# Antibody Fv variants against a Penicillium velvet domain protein

The target is a velvet domain-containing protein from Penicillium, and the sequence used here may be a single domain of it. The site spans a set of strands, their adjoining loops and the N-terminus.

Target sequence: MAAREFNLTFEAAPPANVRPGVPFAIPMVIAVRPIGTPASSGHHLVVNASLRDENCTAAAVELGGSLTASVISGRATFSSLMIPRPGRYRIRVMLSAATNNGVVTKEYVDSEVINVNAAA

Starting Fv: VH: QVQLVQSGAEVKKPGSSVKVSCKASGYTFFLNSYSWVRQAPGQGLEYLGIIVELFNIPNYNEKFKGRVTITADKSTSTAYMELSSLRSEDTAVYYCAREDVFMGRPNVTTMVWGQGTMVTVSS VL: DVVMTQSPLSLPVTLGQPASISCRSSQSLLDSDDDTRLYWFQQRPGQSPRRLIYKASNRDSGVPDRFSGSGSGTDFTLKISRVEAEDVGVYYCMQTIQYPVTFGQGTKLEIK

The predicted pose of the binder on its target:
Amino acid sequence: MAAREFNLTFEAAPPANVRPGVPFAIPMVIAVRPIGTPASSGHHLVVNASLRDENCTAAAVELGGSLTASVISGRATFSSLMIPRPGRYRIRVMLSAATNNGVVTKEYVDSEVINVNAAA
Amino acid sequence: QVQLVQSGAEVKKPGSSVKVSCKASGYTFFLNSYSWVRQAPGQGLEYLGIIVELFNIPNYNEKFKGRVTITADKSTSTAYMELSSLRSEDTAVYYCAREDVFMGRPNVTTMVWGQGTMVTVSS
Amino acid sequence: DVVMTQSPLSLPVTLGQPASISCRSSQSLLDSDDDTRLYWFQQRPGQSPRRLIYKASNRDSGVPDRFSGSGSGTDFTLKISRVEAEDVGVYYCMQTIQYPVTFGQGTKLEIK
Repeated sequence: MAAREFNLTFEAAPPANVRPGVPFAIPMVIAVRPIGTPASSGHHLVVNASLRDENCTAAAVELGGSLTASVISGRATFSSLMIPRPGRYRIRVMLSAATNNGVVTKEYVDSEVINVNAAA
Repeated sequence: QVQLVQSGAEVKKPGSSVKVSCKASGYTFFLNSYSWVRQAPGQGLEYLGIIVELFNIPNYNEKFKGRVTITADKSTSTAYMELSSLRSEDTAVYYCAREDVFMGRPNVTTMVWGQGTMVTVSS
Repeated sequence: DVVMTQSPLSLPVTLGQPASISCRSSQSLLDSDDDTRLYWFQQRPGQSPRRLIYKASNRDSGVPDRFSGSGSGTDFTLKISRVEAEDVGVYYCMQTIQYPVTFGQGTKLEIK
């Protein structure tokens, strides 16, 4: 069982309801907090956002906006995110570290369900 | 698929420098690294260093620290390795290798290698 | 530096027969994410190296399923279930647990 190095939480979560193609009104913000003294604490950290179906069983195809953000002072901000197609989704935020020997992926967090419909 | 094309063979005198380029083409992923590895004639593989393109921060094998410089130019998708104060024992084929690291669990990566660049150091 | 020791250094094999290459590291290659930072490469005569196996047991795309990696901790094995003529070349193990990256000495596979 891998030891977690970071806790990821949504400081500003995606909206529960949004229209297709409309950027989120408030940027999504991830708090990244080290657990103890992680091996990656002295490395450059980056997060990337991707779209999953509501049950996180498969990747959904389309997430628009700025999908990559550096972690600065324990926080990462995603602006102008949008979902073009109606449906029910979650956003997965994956943390990666640039180490001395390359890039490794670390922890992730999934948002609550986002309902994307034209009536929103 | 990513392809890597390296600059051509070079013949150098002792004490000079060589700079080898490694151009990536095809589908590239933002989360990647370039590694440089050399192989002297009839010998095994020897690691020189790595650069993570996104942060443009290199790490070098301490054996070569002070003589090796690794850079990357994101705008041209090209990595460079420069080795200074060349000696006859630096005669080798120099390879670049690029690893693309895809998001998700499990971690899936791809790796491609350049064709190699022969560097001959002789007087 | 982490020392990587391969055996055998020369491996003559009859076509169609299995082959096994051992790699031993001077320290554990298990990282804090429970990934094993051990990799296998093939270098055919006159060609660039090609990665076969990443993280001890995962085959790269396009690598035939007759190649498999196993092991944990400090002891690792690359197996070829049925050697084919195109498998001739030198095989290297490599670790990325510690800076700098280091390779085994190589195992030359030949058809006898």

Residues are numbered sequentially along each chain, not by an antibody scheme. All structures, and whether each mutation helps or hurts binding, are computed predictions that no measurement has confirmed. Each step is compared with the baseline, the best design up to that point.

## 1. VH I50R

I50R, in CDR-H2, is predicted to impair binding. It replaces a branched hydrophobic side chain with a long, positively charged one. Neither the starting design nor the variant can be placed reliably on the target, so contacts cannot explain the result. The baseline keeps Ile50.

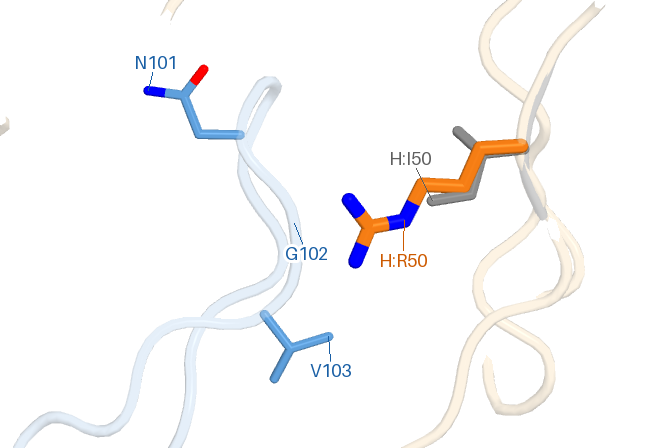
VH I50R near target Asn101, Gly102 and Val103, with the old binder laid onto the new pose, the old side chain gray, the new one orange and target residues blue. Only one of the repeated predictions is pictured each time, with dashes for its possible hydrogen bonds; the text counts only contacts that most of the models share.

## 2. VH N59D

N59D, also in CDR-H2, is predicted to impair binding and is dropped. Aspartate is about the size of asparagine but adds a negative charge and lacks the amide's hydrogen-bond donor. Both poses are uncertain, leaving the cause open.

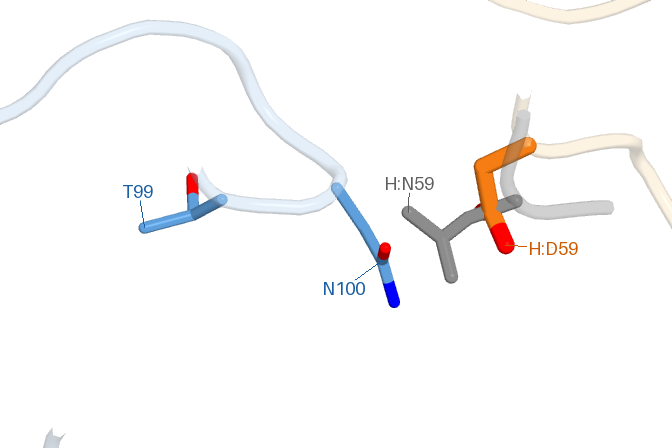
VH N59D beside target Thr99 and Asn100.

## 3. VH L54F

The CDR-H2 mutation L54F is predicted to improve binding and enters the baseline. With leucine the Fv has no well-defined position, whereas Phe54 rests against target Val46, Thr68 and Ser70. The broad, rigid ring probably covers these small strand residues well enough to help settle the complex.

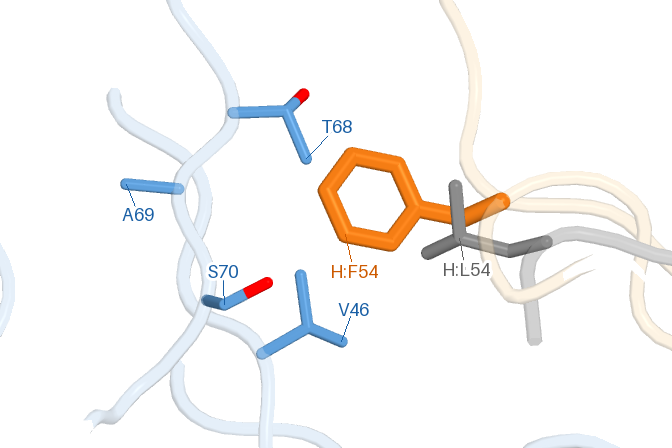
VH L54F with target Val46, Thr68, Ala69 and Ser70.

## 4. VH F55G

At the next CDR-H2 position, F55G is predicted to impair binding. VH Phe55 lies against target His44, Val46 and Ala98, and with glycine the pose becomes uncertain. Removing the side chain likely uncovers this largely nonpolar patch and may also loosen the loop. Phe55 stays.

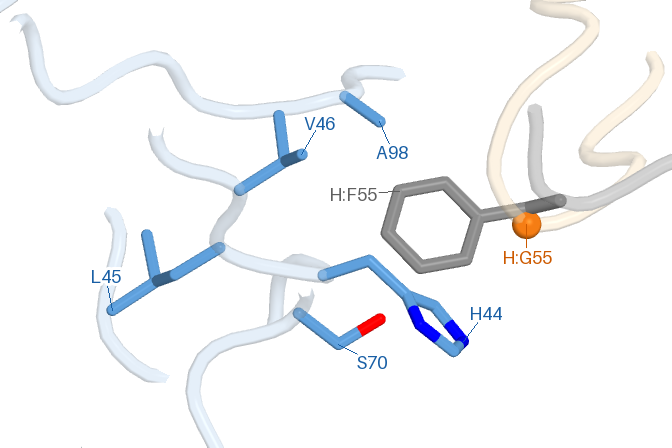
VH F55G with target His44, Leu45, Val46, Ser70 and Ala98.

## 5. VL Y99A

Y99A, in CDR-L3, is predicted to improve binding and is carried forward. The tyrosine contacts target Asn100, while the alanine only grazes target Asn101. So little new contact does not explain the gain. One possibility is that the bulky ring hinders the fit around this target loop.

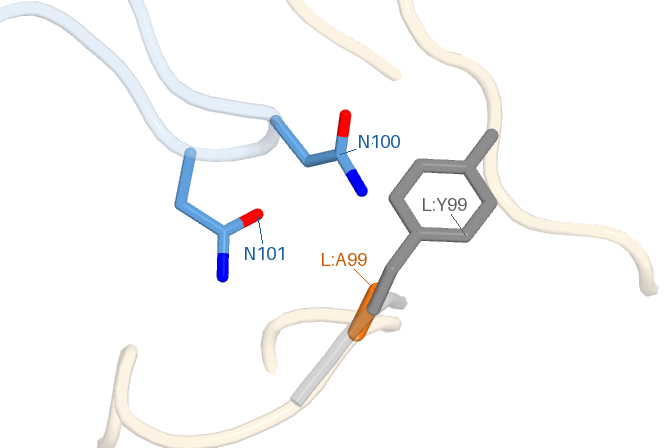
VL Y99A beside target Asn100 and Asn101.

## 6. VH F54M

Back in CDR-H2, F54M is predicted to impair binding, so the baseline retains Phe54. Methionine still reaches target Val46 and Thr68 but not Ser70. CDR-H3 changes too: VH Gly104 loses its backbone hydrogen bond to target Arg92, and VH Pro106 leaves target Met94 and Tyr108. New contacts from VH Met103 to target Met94 and from VH Asn107 to target Thr105 apparently do not compensate. With both leucine and methionine behind phenylalanine, the position seems to favor a ring.

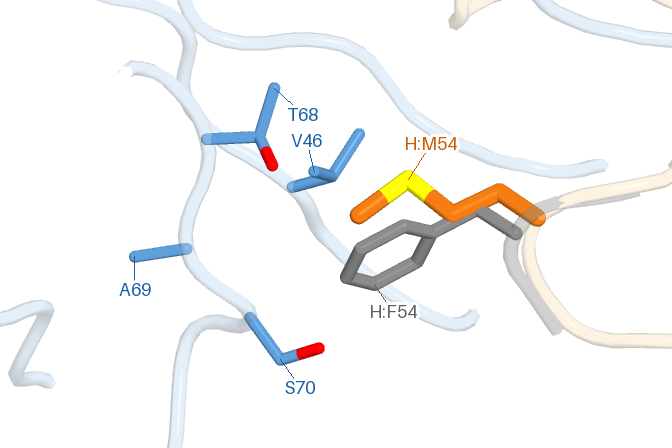
VH F54M with target Val46, Thr68, Ala69 and Ser70.

## 7. VH N107T

N107T, in CDR-H3, is predicted to impair binding and is not kept. Asparagine hydrogen-bonds to target Thr105 through both backbone and side chain. Threonine sits against that residue and keeps a side-chain bond, but gives up the backbone one.

VH Arg105 gains contact with target Tyr108, while VH Gly104 loses its bond to target Arg92 and VH Pro106 separates from target Met94 and Tyr108. Threonine's branching close to the backbone may distort the loop.

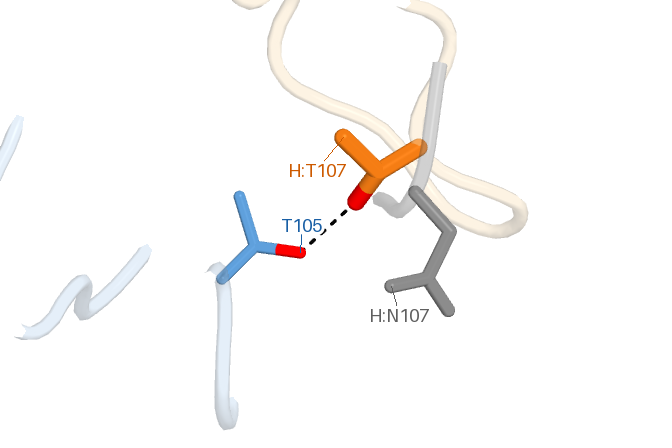
VH N107T next to target Thr105.

## 8. VL D34N

D34N, in CDR-L1, is predicted to leave binding about the same. Aspartate touches target Met1 and Ala2 and hydrogen-bonds to their backbone, whereas asparagine keeps only the packing against Ala2. Chain ends are often mobile, which may make these bonds worth little. Asp34 remains in the baseline.

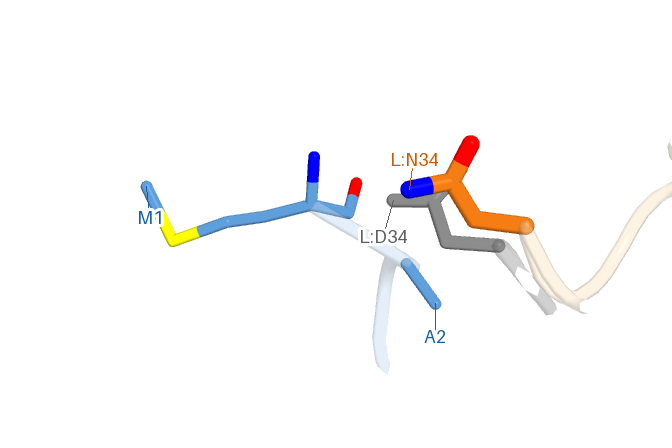
VL D34N beside target Met1 and Ala2.

## 9. VH R105E/N107G

Together, the CDR-H3 mutations R105E/N107G are predicted to improve binding, and both join the baseline. VH Arg105 only brushes target Met94, but Glu105 forms a salt bridge with target Arg52. VH Gly107 gives up the asparagine's hydrogen bonds to target Thr105 and retains only marginal contact.

Pairing an acid with the target's arginine plausibly helps, and glycine may let the loop relax. Neither mutation is tested alone, so the gain belongs to the pair.

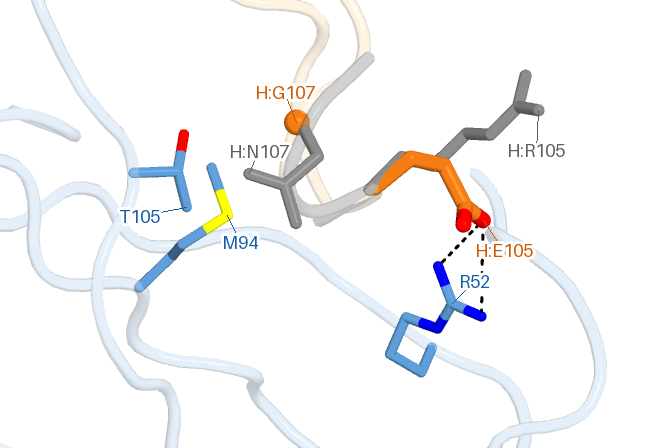
VH R105E/N107G with target Arg52, Met94 and Thr105.

## 10. VH I50Y

In CDR-H2, I50Y is predicted to impair binding. Isoleucine contacts target Asn101. Tyrosine spreads across target Asn100, Asn101 and Gly102 and hydrogen-bonds to the backbone of Thr99 and Gly102, but VH Val52 loses its packing against target Ala98 and Gly102. The ring may gain its contacts at its neighbor's expense. Arginine also fares worse here, consistent with limited room, and Ile50 is retained.

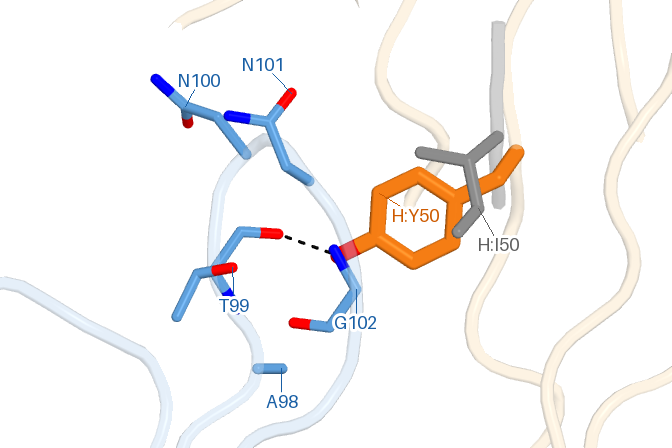
VH I50Y along the target stretch from Ala98 to Gly102.

## 11. VL D33N

Predicted binding is essentially unchanged by D33N in CDR-L1. Aspartate forms a salt bridge with target Lys106 but lies near the like charge of target Glu5. Asparagine instead rests against Lys106 and hydrogen-bonds to it and to the backbone of target Thr105.

Elsewhere, VH Phe30 gains contact with target Asn48 and VL Asp34 gains a bond to the backbone of target Met1, while VH Gly104 loses its backbone bond to target Arg52. These gains and losses may cancel. The baseline keeps Asp33.

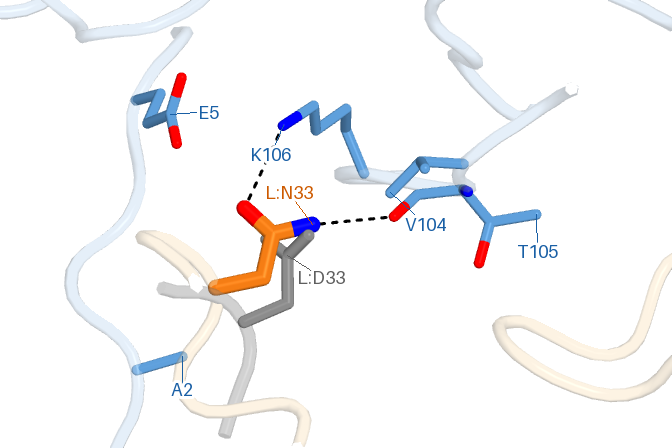
VL D33N with target Ala2, Glu5, Val104, Thr105 and Lys106.

## 12. VH F55Q

F55Q, in CDR-H2, is predicted to make little difference to binding and is not adopted. Glutamine holds on to target His44 and Ala98 but not Val46. VH Phe54 trades target Ala69 for His44, VH Ile57 loses target His44, and VL Ser32 loses a hydrogen bond to target Glu5. Set beside the glycine result, this suggests that position 55 needs a side chain with some reach, though not necessarily an aromatic one.

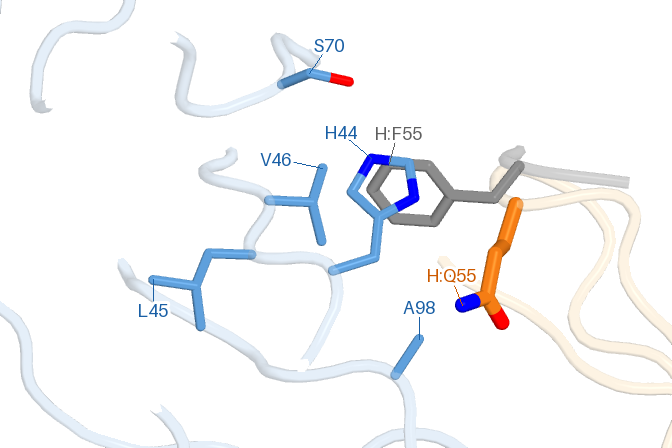
VH F55Q with target His44, Leu45, Val46, Ser70 and Ala98.

## 13. VH F30D

The CDR-H1 mutation F30D is predicted to improve binding and gives a new baseline. Phenylalanine has no consistent partner on the target, while aspartate sits against target Thr68 and hydrogen-bonds to it. The benefit probably comes from exchanging an underused hydrophobic ring for a short acceptor suited to threonine's hydroxyl.

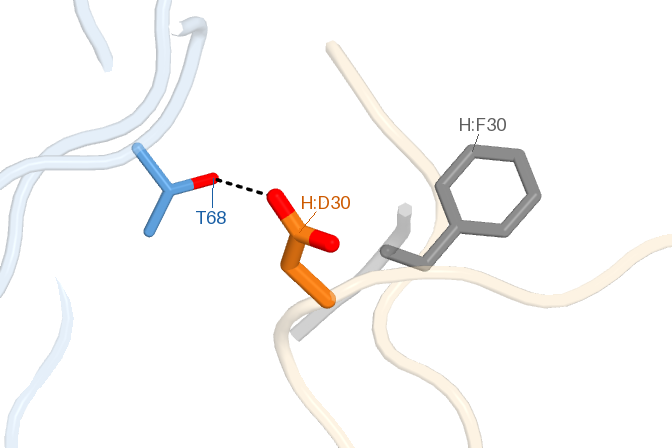
VH F30D next to target Thr68.

## 14. VH L31K

L31K, next along CDR-H1, is predicted to impair binding severely and is discarded. Leucine makes a hydrophobic contact with target Val46, and with lysine the Fv can no longer be placed with confidence. Burying a charge against this nonpolar surface is a likely cause.

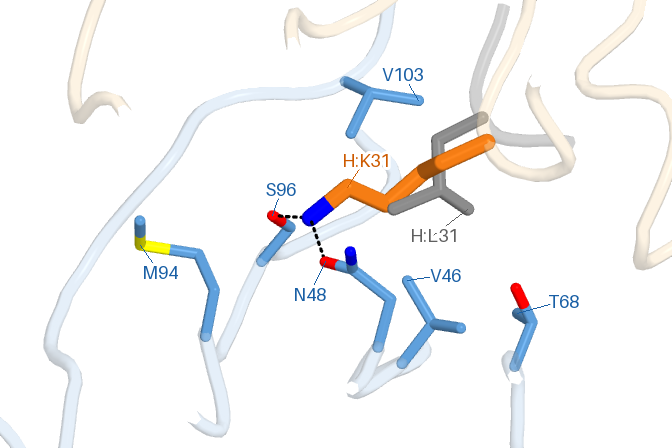
VH L31K with target Val46, Asn48, Thr68, Met94, Ser96 and Val103.

## 15. VH M103P

M103P, in CDR-H3, is predicted to improve binding and is kept. Methionine leans on target Leu67, whereas proline only skims target Asn48, Ser50 and Met94. The contacts do not account for the gain, though proline may stiffen the loop in a shape that suits the site.

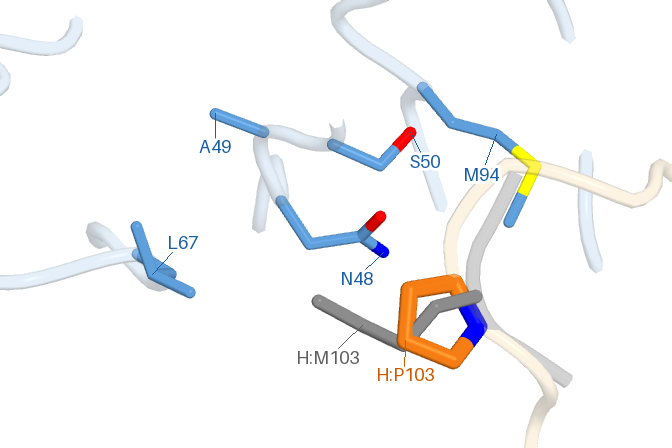
VH M103P with target Asn48, Ala49, Ser50, Leu67 and Met94.

## The best design

The top-ranked variant carries VH F30D/L54F/M103P/R105E/N107G and VL Y99A. It is predicted to bind far better than the starting Fv, and its interface is modelled with confidence.

Final Fv: VH: QVQLVQSGAEVKKPGSSVKVSCKASGYTFDLNSYSWVRQAPGQGLEYLGIIVEFFNIPNYNEKFKGRVTITADKSTSTAYMELSSLRSEDTAVYYCAREDVFPGEPGVTTMVWGQGTMVTVSS VL: DVVMTQSPLSLPVTLGQPASISCRSSQSLLDSDDDTRLYWFQQRPGQSPRRLIYKASNRDSGVPDRFSGSGSGTDFTLKISRVEAEDVGVYYCMQTIQAPVTFGQGTKLEIK

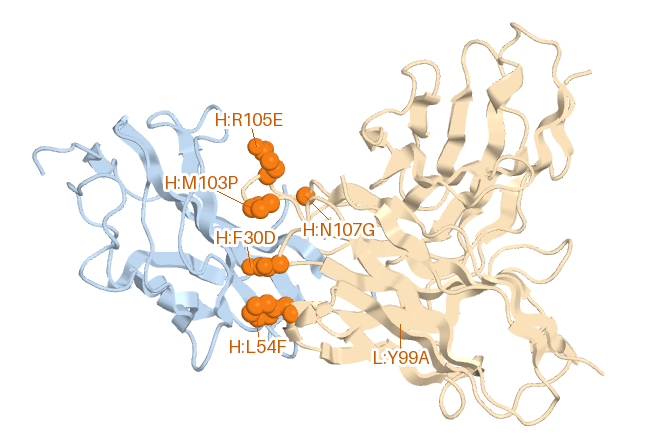
The whole final complex, with the target pale blue, the binder pale orange and side chains that differ from the start as orange spheres.

## What the target wants from a binder

The predictions favor hydrophobic cover around target Val46, supplied by VH Leu31, Phe54 and Phe55. Phenylalanine does best of the residues tried at VH 54, while VH 55 also accepts glutamine. Beside this patch, a short hydrogen-bond acceptor at VH 30 suits target Thr68.

In CDR-H3, they favor proline at VH 103 and the Glu105/Gly107 pair. In that loop, VH Glu105 pairs with target Arg52, the VH Gly104 backbone bonds to target Arg52 and Arg92, and VH Pro106 covers target Met94 and Tyr108.

Around target Asn100 and Asn101, modest side chains are preferred: isoleucine at VH 50, neutral asparagine at VH 59 and alanine at VL 99. VL 33 and VL 34 each tolerate aspartate or asparagine.

The predictions argue most strongly against lysine at VH 31. They also disfavor arginine or tyrosine at VH 50, glycine at VH 55, aspartate at VH 59 and threonine at VH 107. Added contacts at one position are a poor guide when the modelled packing of its neighbors is lost.